# A nanobody against a DUF4279 domain-containing protein

The target is a DUF4279 domain-containing protein from Myxococcaceae.

Target sequence: MIVGVLRVSSPAFDVKAFLTRFPGLEPETVWRRGEPRQPRGEHADSGFHRTIVEAETGGEAVAEASRALTAMGPALEELRRLAVPCVVDFGMFIGGARRFTGSLALSPGDLRWFAEQGVGVTVSAYPASDEEDAEPASH

Starting nanobody, numbered sequentially along the chain: QVQLVESGGGLVQSGDSLRLSCTASGRFITILYMGWYRQAPGKRRELVADISSDGKTNYADSVKGRFTISRDNTKDTVYLQMNSLKPEDTAVYYCNALTEFPNADYWGKGTQVTVSS

All structures and binding outcomes described here came from prediction, and none was measured.

## The CDRs along the target's loop and strands

The first design, Y33V+N96P, was predicted to bind far worse than the starting nanobody. The binder's Y33, in CDR1, had packed against Q38 and P39 in a target loop, while N96, in CDR3, had touched Q38 and hydrogen-bonded to it. The variant could not be placed reliably on the target. Valine lacks tyrosine's reach, and proline both removes the amide and constrains the backbone, so either replacement could have loosened the hold on this loop.

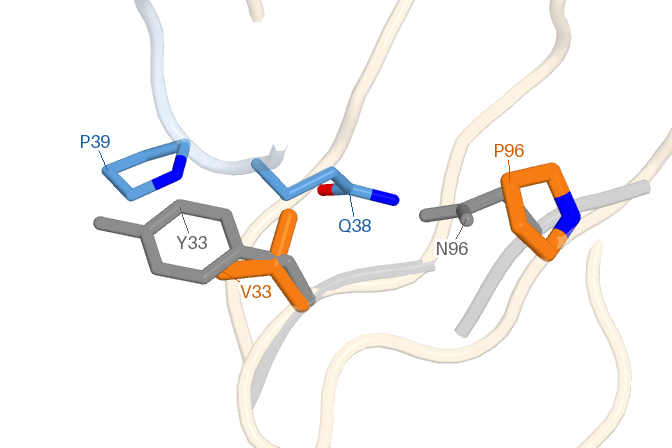
Y33V+N96P laid onto the parent's pose near target Q38 and P39, with old side chains in gray, new ones in orange and target residues in blue. The close-ups each come from a single predicted structure, whose polar contacts are dashed; the text goes by what most predictions agree on, which may be fewer bonds.

F28L+I29L+L98R also ranked lower than the parent sequence, still the starting nanobody. In the binder's CDR1, F28 had made no consistent contact and I29 had rested on target F93 and Y126; L98, in CDR3, had lain against target Q38. No dependable pose emerged. A long, charged arginine may have fitted poorly in place of L98, but its effect could not be separated from the CDR1 changes.

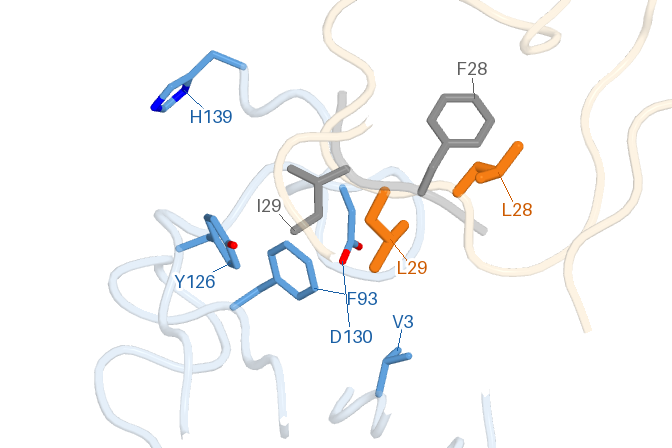
The I29L and F28L replacements with target V3, F93, Y126, D130 and H139.

N58Y, in CDR2, was predicted to be neutral and was not kept. Like the asparagine, the tyrosine packed against target R40. Elsewhere, binder L47 also reached R40, N96 added a backbone hydrogen bond to target Q38, and N103 hydrogen-bonded to target R37. An aromatic ring is a reasonable partner for arginine, yet the added contacts brought no clear advantage.

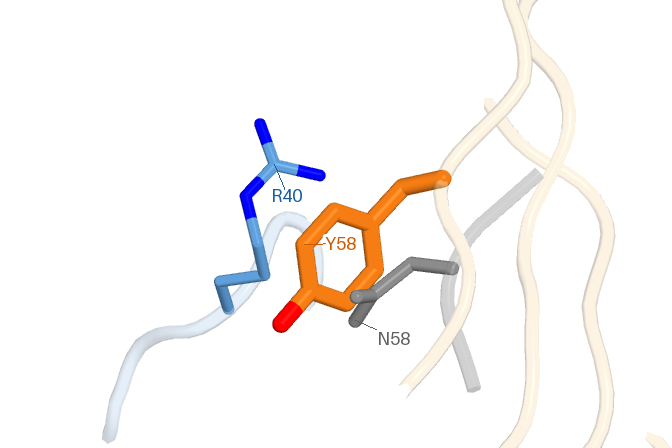
N58Y beside target R40.

With L32N+P102R, the modelled interface deteriorated sharply. The binder's P102, in CDR3, had sat against V5 on a target strand, whereas L32, in CDR1, had no regular partner on the target. The variant had no trustworthy pose. Arginine may have been too large and polar for the spot beside V5, or losing proline may have relaxed CDR3. L32 might also have supported the nanobody's own fold.

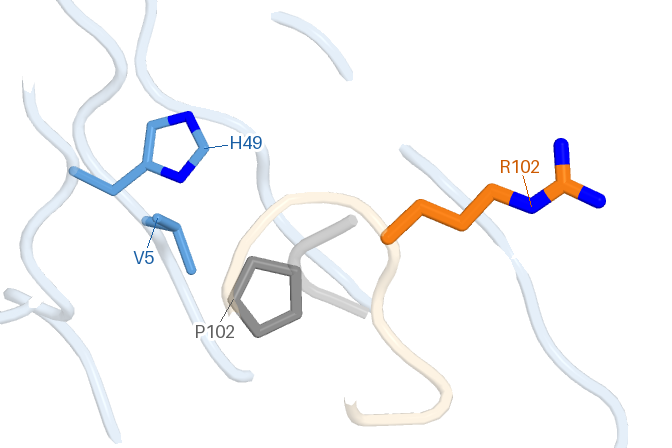
P102R near target V5 and H49.

## CDR3 and its surroundings

D105N was predicted to bind better and became the parent sequence. This CDR3 position kept its backbone hydrogen bond to target T29, and the asparagine now also packed against target R37 and Q38 and hydrogen-bonded to the Q38 backbone. Binder N96 gained a backbone hydrogen bond to Q38 as well. Aspartate and asparagine are similar in size, but only the amide normally donates a hydrogen bond, which probably suited the exposed backbone of the target loop.

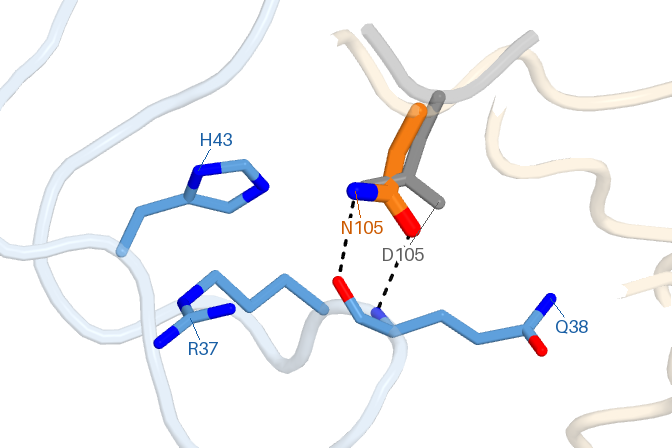
D105N with target R37, Q38 and H43.

F28Y+P102G ranked far below this new parent sequence. In the parent's model, binder F28 lay against target M1 and F93, and P102 against target V5 and H49. The variant's position on the target was uncertain. Tyrosine added a hydroxyl at a largely nonpolar contact, while glycine removed a packing surface and made the backbone more flexible. Both designs that removed P102 had fared badly, suggesting a role for its ring, although each contained another replacement.

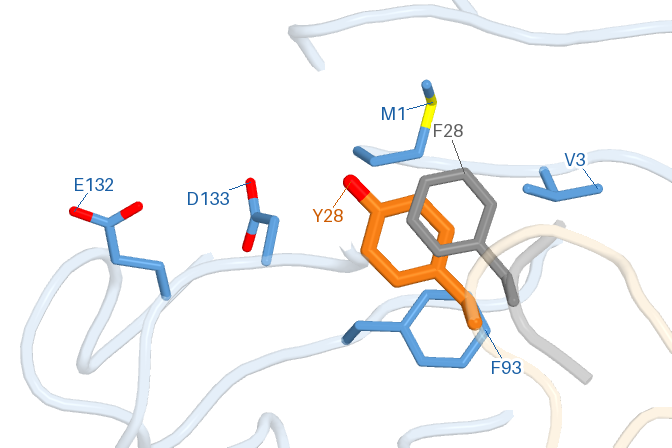
F28Y with target M1, V3, F93, E132 and D133.

A104I, in CDR3, was predicted to be deleterious. Alanine had only grazed target T29 and H49, whereas isoleucine packed against both and reached V5. Its neighbors shifted, however: binder F101 gained target F93 but lost V5, N105 no longer packed on target R37, and framework R45 lost target P36. The branched side chain seemed to make its contacts at the expense of others, a reason to judge a replacement across the whole interface.

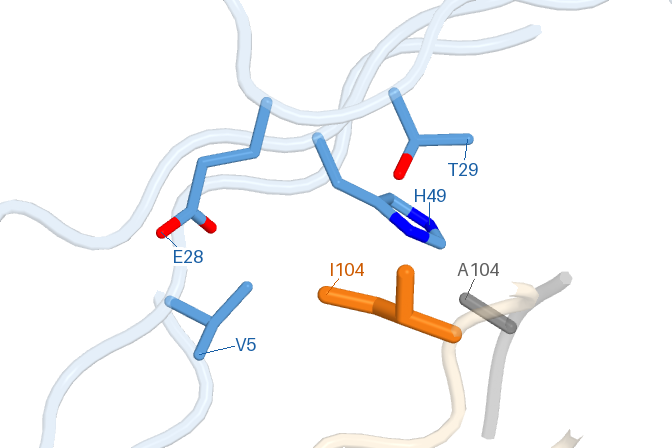
A104I among target V5, E28, T29 and H49.

The single replacement F101R was predicted to bind far worse. At this CDR3 position, phenylalanine had covered a patch formed by target V3, V5, D89, G91, S124 and Y126. With arginine, no convincing pose was found. Although D89 offered a possible charge partner, much of the patch was nonpolar, and glycine leaves room for a ring to lie close to a strand. The loss most likely reflected the removal of that flat, hydrophobic surface.

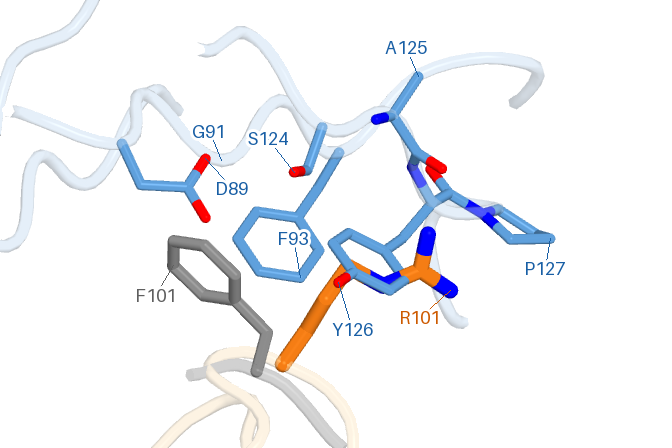
F101R laid onto the parent's pose, with target D89, G91, F93, S124, A125, Y126 and P127.

## CDR2 and the contacts with target R40, Y126 and Q38

S53I+N58Y, both in CDR2, ranked higher and was carried forward alongside D105N. Binder position 53 had no lasting target contact as either serine or isoleucine. N58 had none in this parent either, but Y58 packed against target R40. Binder L47 also met R40 and F101 reached target F93, while Y106 stopped packing on target E28. Since N58Y alone had been neutral in the starting nanobody, the gain could have come from an indirect effect of I53, from the pair together, or from Y58 behaving differently once N105 was present.

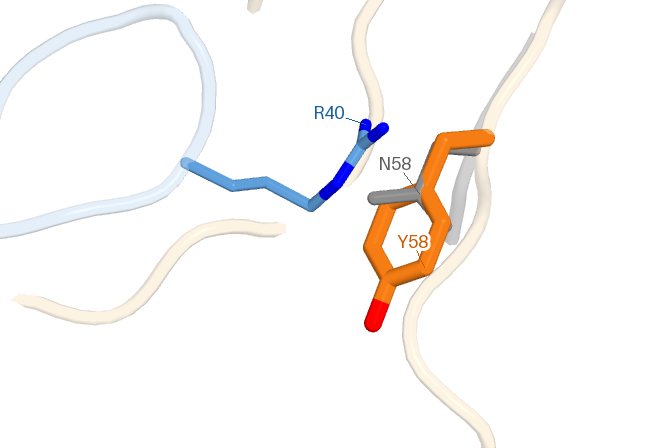
The N58Y replacement next to target R40.

E100L, in CDR3, left predicted binding about the same, and the parent sequence stayed in place. Glutamate and leucine both packed against target Y126. The contact apparently relied on the carbon portion of the side chain and did not need a negative charge.

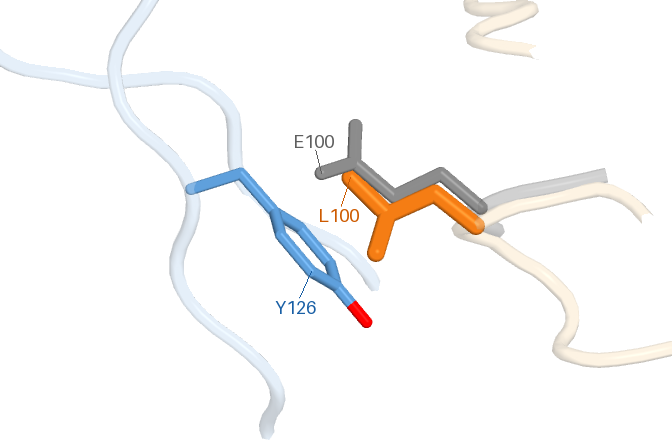
E100L against target Y126.

I31V, in CDR1, likewise ranked level with the parent sequence and was set aside. Neither side chain touched the target consistently, although nearby binder F28 gained a contact with target F93. Trimming a methyl group from a residue outside the contact surface seemed to matter little.

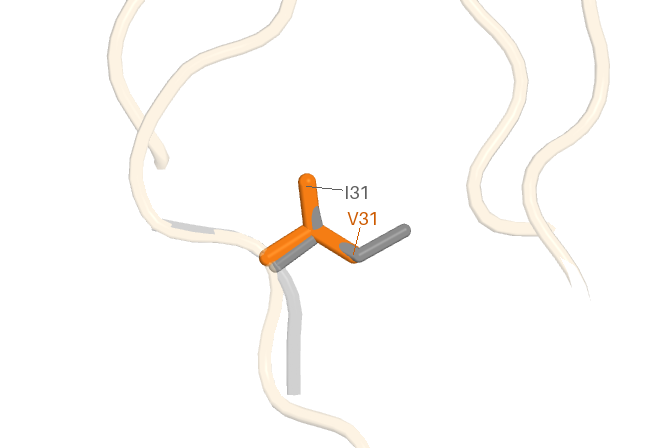
I31V, with no target residue close enough to be drawn.

For N96Y, the predicted effect was strongly deleterious. The binder's asparagine had packed against target Q38 and formed both side-chain and backbone hydrogen bonds with it. The tyrosine variant gave no reliable complex. A bulky ring probably could not reproduce the close fit between the two amides. This replacement isolated the importance of N96, which the earlier Y33V+N96P design had only suggested.

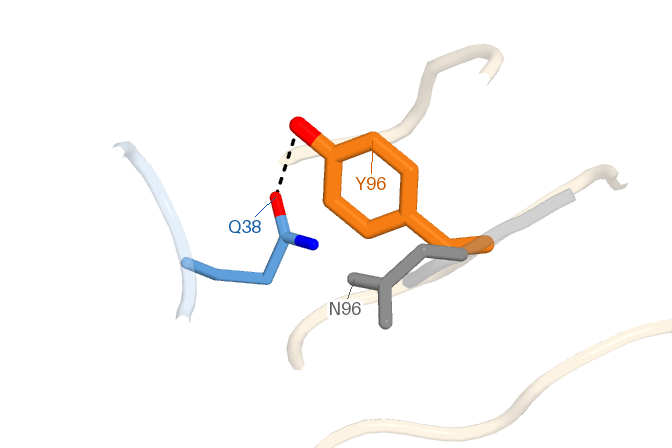
N96Y beside target Q38.

## Binder position 50 and the flanking CDRs

D50N+Y106T ranked far lower than the parent sequence. Binder D50, in CDR2, had formed a salt bridge with target R40. Y106, in CDR3, had hydrogen-bonded to target E28 and packed on T29, both strand residues. The model could not settle on a pose for the variant. Asparagine gave up the charge pair, and threonine was probably too short to stand in for tyrosine, but this design alone could not show which mattered.

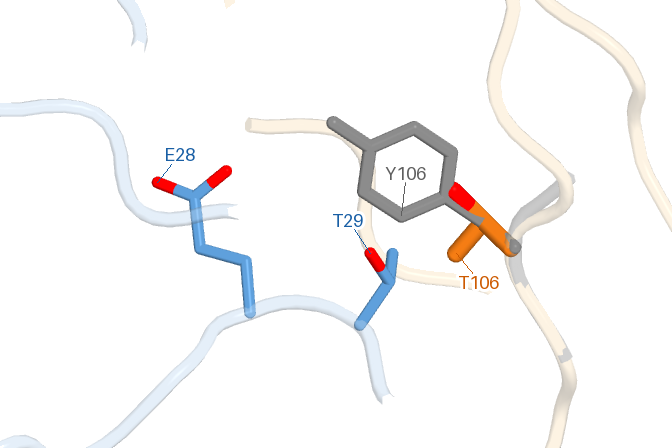
Y106T laid onto the parent's pose, with target E28 and T29.

With I29L+D50N+E100L, the modelled interface improved, and this design became the parent sequence. Binder N50 exchanged the R40 salt bridge for hydrogen bonds to target Q38 and the backbone of P39. Around it, binder Y33 made a backbone hydrogen bond to Q38, framework Y37 bonded to the Q38 backbone, and W107 packed on target P36, although L47 lost R40. L100 kept the contact with target Y126, and position 29 had no stable contact before or after.

The new hydrogen bonds, together with the neutral result for E100L alone, made D50N a plausible contributor, but it was never tested by itself. The salt bridge was evidently dispensable in this combination, which pointed toward Y106T as the likelier problem in the preceding design.

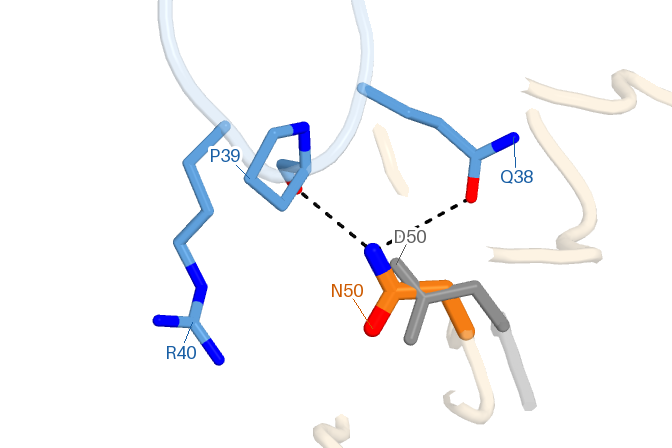
D50N with target Q38, P39 and R40.

G35L+N50D+F101S was predicted to bind far worse, and the parent sequence was retained. Binder G35, in CDR1, had only brushed target Q38, N50 had bonded to Q38 and the P39 backbone, and F101 had covered target V3, V5, D89, G91, F93 and Y126. No credible pose remained. Losing the ring could have been enough, given the F101R result, but leucine may also have crowded Q38, and aspartate removed a hydrogen-bond donor.

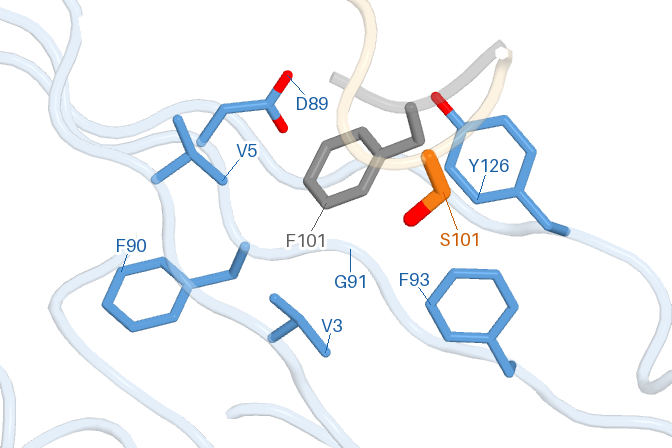
F101S laid onto the parent's pose, with target V3, V5, D89, F90, G91, F93 and Y126.

## The interface as a whole

The best design carried I29L+D50N+S53I+N58Y+E100L+D105N. It was predicted to bind far better than the starting nanobody, and its interface was modelled with confidence.

Final sequence: QVQLVESGGGLVQSGDSLRLSCTASGRFLTILYMGWYRQAPGKRRELVANISIDGKTYYADSVKGRFTISRDNTKDTVYLQMNSLKPEDTAVYYCNALTLFPNANYWGKGTQVTVSS

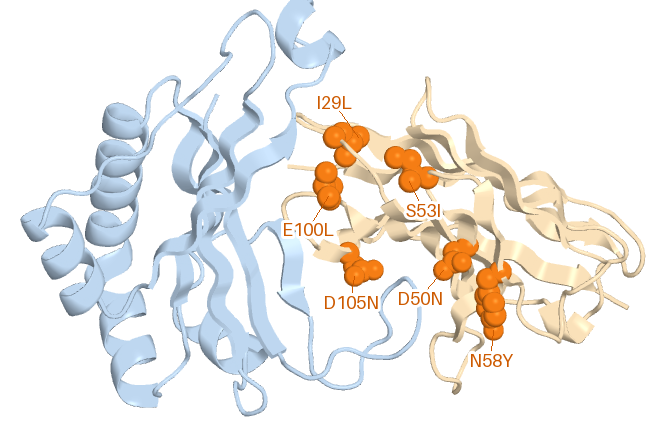
The whole final complex, with the target in pale blue, the binder in pale orange and the side chains that differ from the start as orange spheres.

The predictions favored a binder that engaged two different surfaces. On the target's strands, the patch around V3, V5, G91, F93 and Y126 suited a hydrophobic ring at binder position 101, flanked by F28, a compact P102 and a small A104. Position 100 accepted glutamate or leucine against target Y126, while binder Y106 provided the reach to meet target E28 and T29.

At the target's P36 to R40 loop, the predictions favored neutral hydrogen-bonding side chains around Q38. The evidence was most direct for binder N96 and N105, with N50 supported only in combination. Binder Y33, Y37, L98 and W107 supplied packing, and Y58 lay against target R40. Salt bridges from binder R27 to target E54 and from binder R44 to target E42 were present but untested.

The clearest things to avoid were arginine in place of F101, a bulky ring at position 96 and a larger branched residue at 104. Replacing F28, Y33, L98, P102 or Y106 also looked risky, though those changes were only ever tried alongside others.